# Shaping a nanobody against nicotinamide-nucleotide amidase

The starting design is a nanobody that sits across helices of a bacterial nicotinamide-nucleotide amidase and reaches a neighbouring loop and strand. All structures and binding changes described here are computed, not measured.

Target sequence: MNHIVALSQQVGQQLLAAQQMMTSAESCTGGGVAFAITDTAGSSAWFDRAFVTYSNQAKQEMLGVRSQTLLEYGAVSEPVVVEMVHGALLHSQATIGVAISGIAGPSGATDDKPVGTVCFAWASNQGWQRVETVYFQGDRASVREQAIIHALQIISDHLSSTI

Starting nanobody: QVKLEESGGGLVQAGRSLRLSCAASEHLDDLIFLGWFRQAPGKERESVAVIFGPLGYISYADSVKGRFTISRDNAKKTLYLQMNSLKPEDTAVYYCAALLYSSRLEISWGQGTQVTVSS

Residues are numbered sequentially along each chain, without an antibody numbering scheme. The binder's CDR1 and CDR2 loops cover target E83, H86, G87, L90 and H91, while CDR3 stretches from target R66 to Q129. Its framework lies against target N125, Q126 and G127.

Edits always name binder residues. Each variant is made from, and compared with, the parent sequence, meaning the best design so far.

## CDR3 and the target helices

Q: Binder S59 grazes target L90, and binder Y101 rests on target R66, T69 and E83. Is S59P+Y101N predicted to bind at least as well as the parent sequence?

A: No, it is predicted to fall short. No reliable pose emerges, so contacts cannot explain the loss. Asparagine may be too small to replace the ring, or proline may distort the backbone.

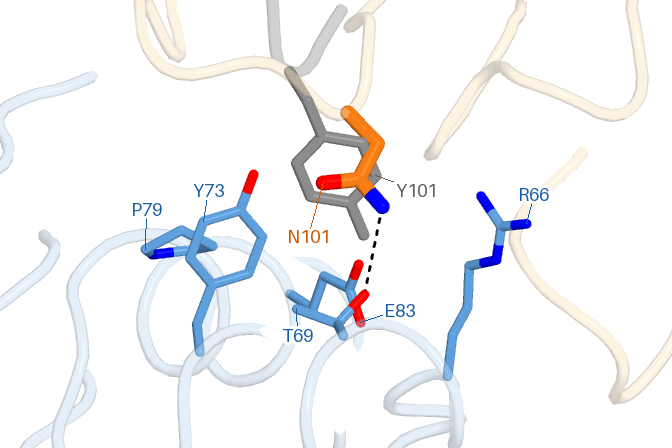
Y101N near target R66, T69 and E83, with the old side chain gray, the new one orange and target residues blue. Throughout, dashed lines are the polar contacts of just the one model drawn; a bond that most other predictions lack is treated as absent in the text.

Q: Binder S59 only brushes target L90, and binder R104 has no lasting contact. Does S59F+R104Y strengthen, weaken or preserve predicted binding?

A: It strengthens it greatly, by this estimate, and becomes the parent sequence. Binder F59 and V50 now meet target L90. Binder Y104 lies against target E78 and P79, hydrogen-bonding to E78 and, through its backbone, to target Q129. Both new rings plausibly cover underused surface, though their contributions cannot be separated.

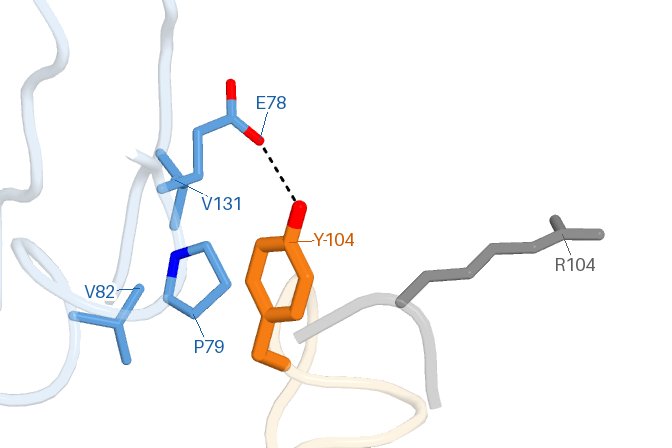
R104Y near target E78, P79 and V82, with the old binder laid onto the new pose.

Q: Binder F33 touches target H86, and binder Y104 engages target E78, P79 and Q129. Does F33M+Y104R enhance modelled binding?

A: No, modelled binding is sharply diminished. Neither new residue holds a steady contact. Both sites seem to suit a flat ring better than a flexible chain, even though arginine could in principle pair with target E78.

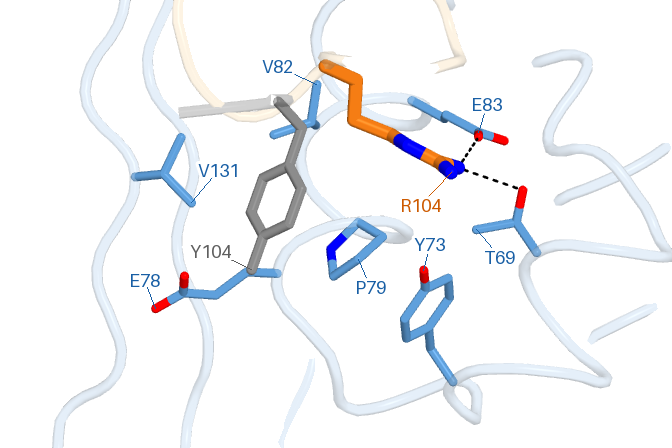
Y104R beside target E78, P79 and V82.

Q: Binder I58 has no steady contact, while binder L105 touches target V131 and makes a backbone hydrogen bond to target Q129. Which way does predicted affinity move with I58T+L105Y?

A: Far upward in the prediction, and both edits join the parent sequence. Binder Y105 keeps the backbone bond and now rests against target E78, hydrogen-bonding to it. Binder Y104 also gains target V82. Since binder T58 makes no steady contact, a second tyrosine donating to the glutamate is the likelier cause, although it is not tested alone.

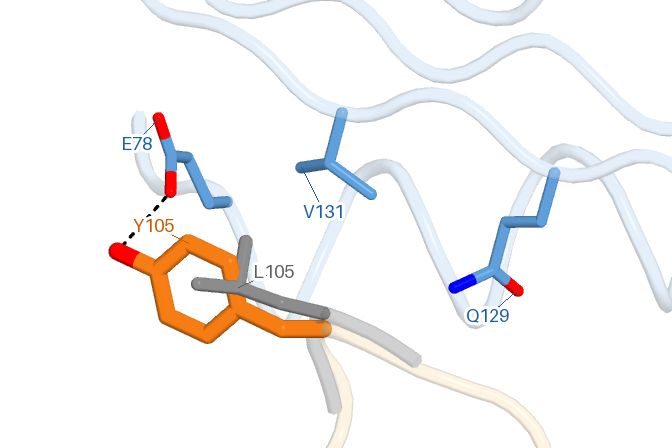
L105Y among target E78, Q129 and V131.

## Around target R66 and the strand

Q: Binder P54 and Y101 both touch target R66, and Y101 also meets target E83. Is P54H+Y101H expected to bind at least as well as the parent sequence?

A: No, it is expected to bind less well. Binder H54 retains target R66, but binder H101 trades the tyrosine's contacts for a hydrogen bond to target T69. Binder Y104 also loses target V82. One polar contact may not repay the lost packing.

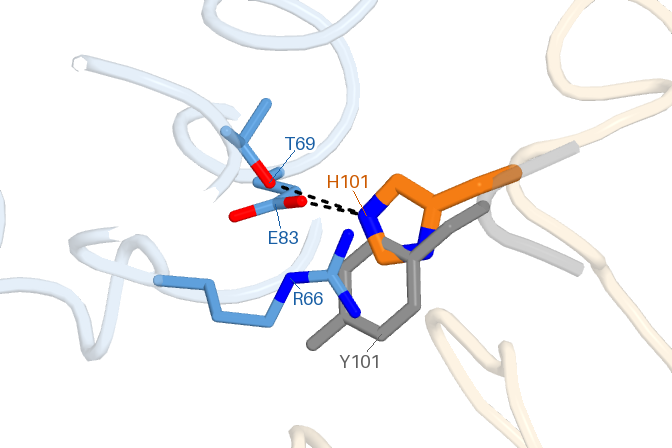
Y101H beside target R66, T69 and E83.

Q: Binder Y101 lies against target R66 and E83, while binder I107 skims target G127 and Q129. What is the best estimate of how Y101F+I107K affects binding?

A: It weakens it greatly, by this estimate. The pose is too uncertain to read. The missing hydroxyl, the new charge beside the target strand, or both could be responsible.

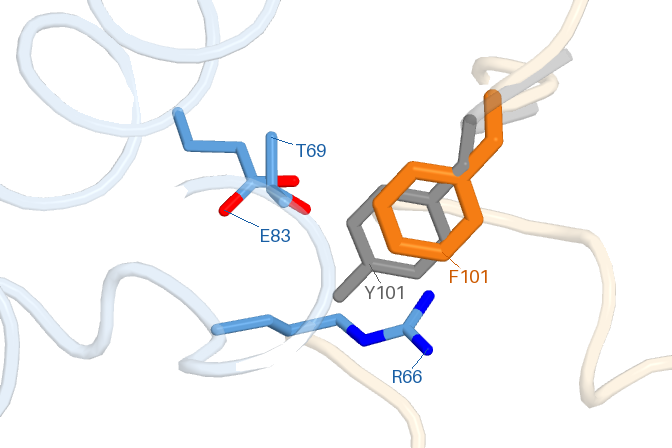
Y101F near target R66, T69 and E83.

Q: Binder Y105 bonds to target E78 and Q129, and binder I107 lightly touches the target strand. Is predicted binding enhanced by Y105S+I107R?

A: No, it is much diminished in the prediction. Binder S105 keeps only the backbone bond to target Q129. Binder R107 reaches target G127 and bonds to the backbone of target S124, but binder F37, R45 and W109 lose their contacts with target Q126 and G127. Serine is probably too short to reach the glutamate, and arginine may crowd the framework away.

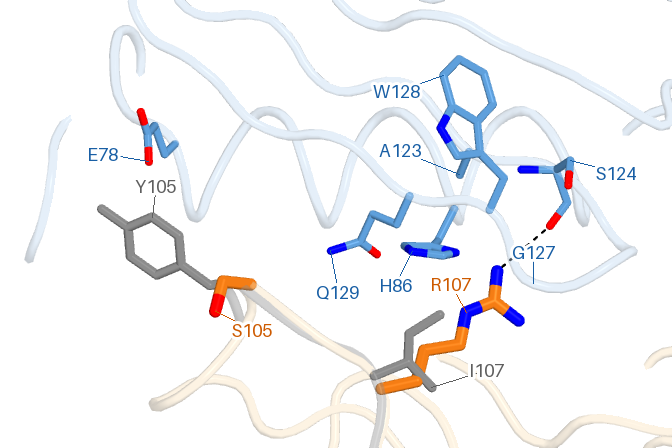
Y105S+I107R near target E78, S124, G127 and Q129.

## CDR2, CDR3 and the helical face

Q: Binder F52 covers target H86, G87, L90 and H91, and binder Y104 engages target E78, P79, V82 and Q129. Where does computed affinity go with F52L+Y104F?

A: Steeply downward, as computed. Binder L52 reaches only target L90, while binder F104 keeps everything except the hydrogen bond to target E78. This suggests that ring breadth at 52, the hydroxyl at 104, or both matter.

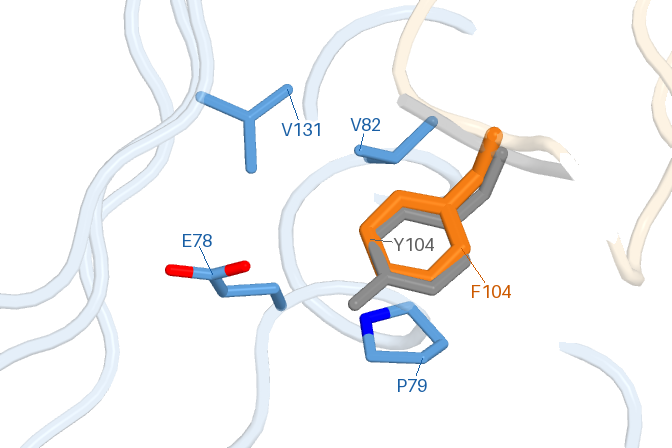
Y104F against target E78, P79 and V82.

Q: Binder F52 spans the target helix from H86 to H91, and binder L99 also touches target H86. Does F52Q+L99S at least match the parent sequence in predicted binding?

A: No, the prediction falls far short, with no dependable pose to explain why. Two polar replacements plausibly remove the nonpolar cover around target H86.

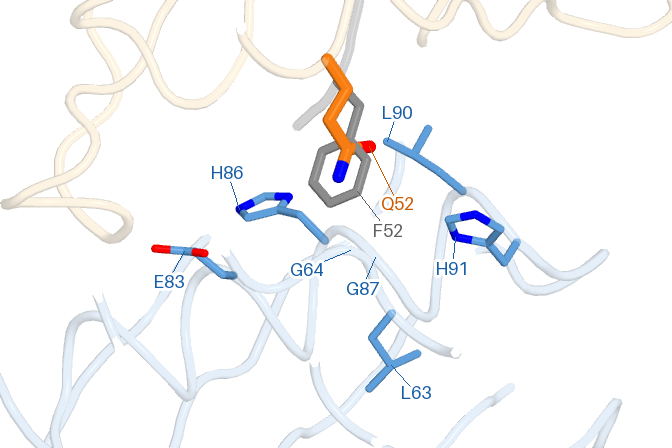
F52Q near target H86, G87, L90 and H91, with the variant laid onto the parent sequence's pose.

Q: Binder F33 and F52 share target H86 as a partner. Would F33Y+F52E be expected to strengthen, weaken or preserve binding?

A: It is expected to weaken it greatly. The new contacts cannot be assigned with confidence. Burying a charge against target G87 and L90 is probably costly, though the added hydroxyl at binder position 33 may also contribute.

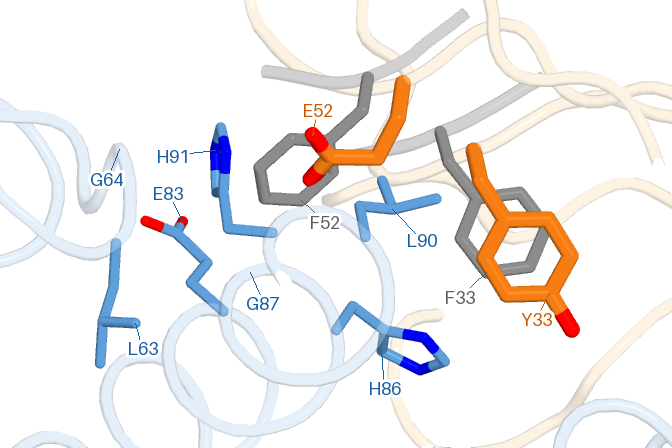
F33Y+F52E beside target E83, H86, G87 and L90.

Q: Binder F59 rests on target L90 and H91, and binder Y101 on target R66 and E83. Does F59L+Y101F enhance computed binding?

A: No, computed binding drops substantially. Binder F101 keeps both partners, but binder L59 loses target H91. Nearby, binder V50 loses target L90 and binder F52 loses target H86. The smaller residue at 59 may loosen this whole cluster, although a role for the lost hydroxyl remains possible.

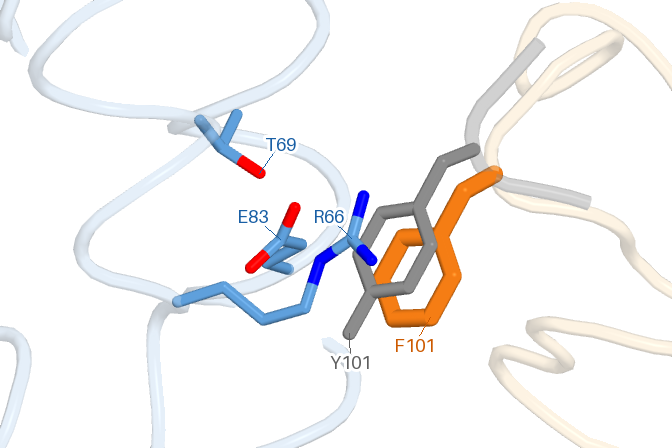
Y101F alongside target R66, T69 and E83.

Q: Binder F52 sits over target H86, G87, L90 and H91, and binder Y104 over target E78, P79 and V82. In which direction does F52Y+Y104H move predicted affinity?

A: Far downward, in the model. Binder Y52 retains only target L90, binder H104 has no stable contact, and binder F59 leaves target L90 and H91. There may be no room for a hydroxyl at 52, while histidine may lack the reach needed at 104.

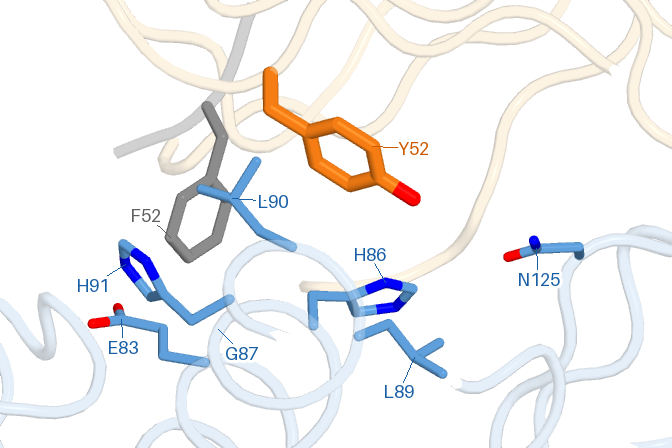
F52Y near target H86, G87, L90 and H91.

## CDR3 between helix and strand

Q: Binder Y104 hydrogen-bonds to target E78 and Q129, while binder I107 grazes target G127 and Q129. Is Y104E+I107H predicted to equal or surpass the parent sequence?

A: No, it is predicted to bind far more weakly. Without a trustworthy pose the cause is uncertain, but glutamate would bring a negative charge toward target E78 and remove the ring from target P79.

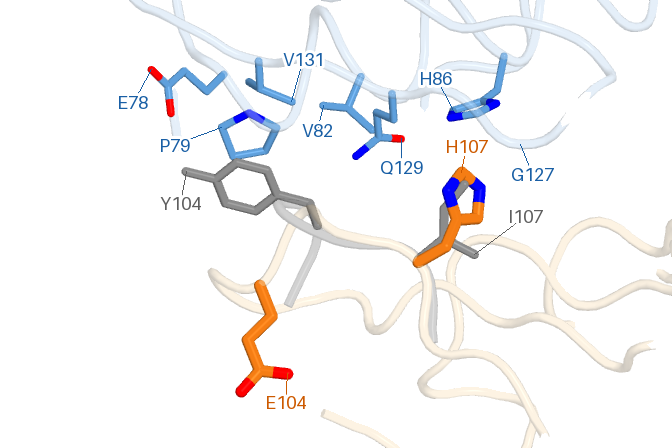
Y104E+I107H near target E78, P79, G127 and Q129, with the variant laid onto the parent sequence's pose.

Q: Binder F59 contacts target L90 and H91, and binder Y105 contacts target E78 and Q129. Does F59S+Y105G strengthen, weaken or preserve modelled binding?

A: It weakens it severely, by this estimate, and leaves no clear pose to inspect. Removing two rings probably strips packing from separate parts of the interface, and glycine may also make CDR3 floppier.

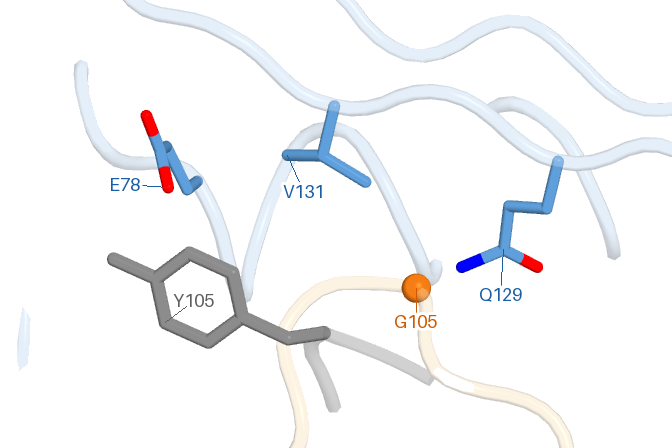
Y105G beside target E78, Q129 and V131.

Q: Binder Y101 leans on target R66 and E83, while binder E106 hardly reaches target Q129. Is predicted binding enhanced by Y101H+E106K?

A: No, predicted binding is greatly diminished. Binder H101 touches target R66, T69 and Y73 but loses E83, and binder Y104 loses target V82. Binder K106 stays peripheral. Histidine again seems to draw this position away from target E83, though the charge reversal may have a cost that contacts do not show.

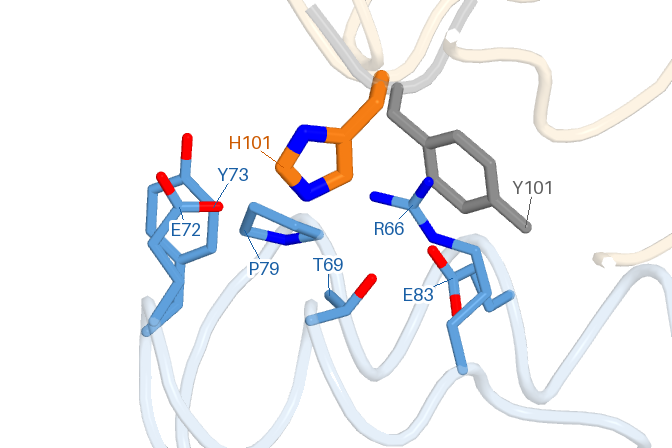
Y101H among target R66, T69, Y73 and E83.

## The patch around target L90

Q: Binder F59 covers target L90 and H91, and binder L99 meets target H86. Which way does expected affinity move with F59W+L99H?

A: Expected affinity moves sharply downward. No convincing pose shows why. Tryptophan may be too bulky here, or histidine too polar to stand in for leucine.

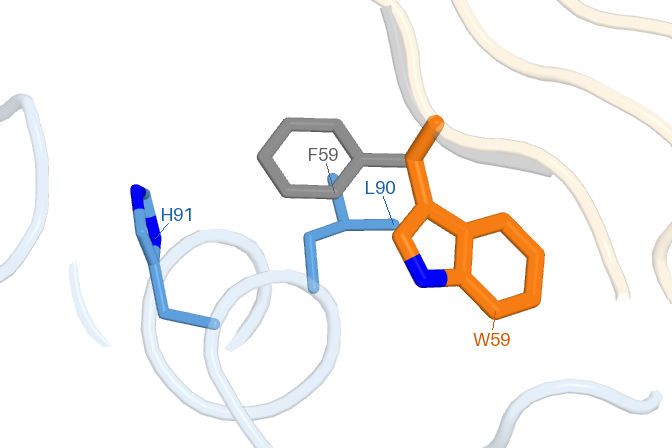
F59W beside target L90 and H91, with the variant laid onto the parent sequence's pose.

Q: Binder F52 and F59 both touch target L90 and H91, with F52 extending to target H86 and G87. Is F52I+F59Y predicted to clear the bar set by the parent sequence?

A: No, it is predicted to miss by a wide margin. Binder I52 keeps only target L90, and binder Y59 merely brushes target N125. Isoleucine probably covers too little helix, and the added hydroxyl may fit poorly in this cluster.

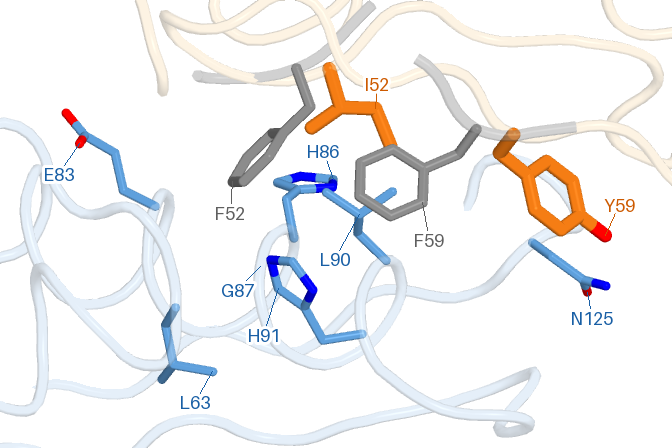
F52I+F59Y near target H86, L90, H91 and N125.

## The whole interface

The best design carries I58T+S59F+R104Y+L105Y. It is predicted to bind far better than the start, and its interface is modelled with confidence.

Final nanobody: QVKLEESGGGLVQAGRSLRLSCAASEHLDDLIFLGWFRQAPGKERESVAVIFGPLGYTFYADSVKGRFTISRDNAKKTLYLQMNSLKPEDTAVYYCAALLYSSYYEISWGQGTQVTVSS

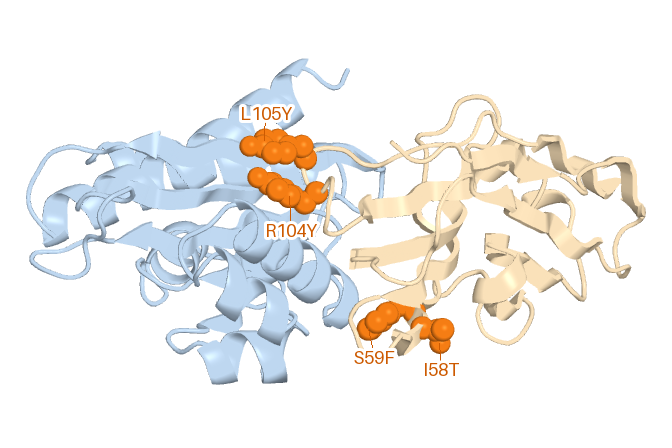
The final complex, with the target pale blue, the binder pale orange and side chains that differ from the start as orange spheres.

The predictions favor two aromatic clusters. Phenylalanines at binder positions 52 and 59, supported by F33, V50 and L99, cover the target helix from H86 to H91. Tyrosines at binder positions 104 and 105 pack against target E78 and hydrogen-bond to it, while their backbones bond to target Q129. Around these, the predictions favor keeping binder Y101 against target R66 and E83, and the framework against target N125 to G127.

They argue against smaller, larger or more polar replacements for the two phenylalanines, against losing the ring or hydroxyl of those tyrosines, and against polar or charged residues at binder positions 99 and 107. Because every variant pairs two edits, these preferences are inferences, best supported at repeatedly varied positions such as 52, 59 and 104.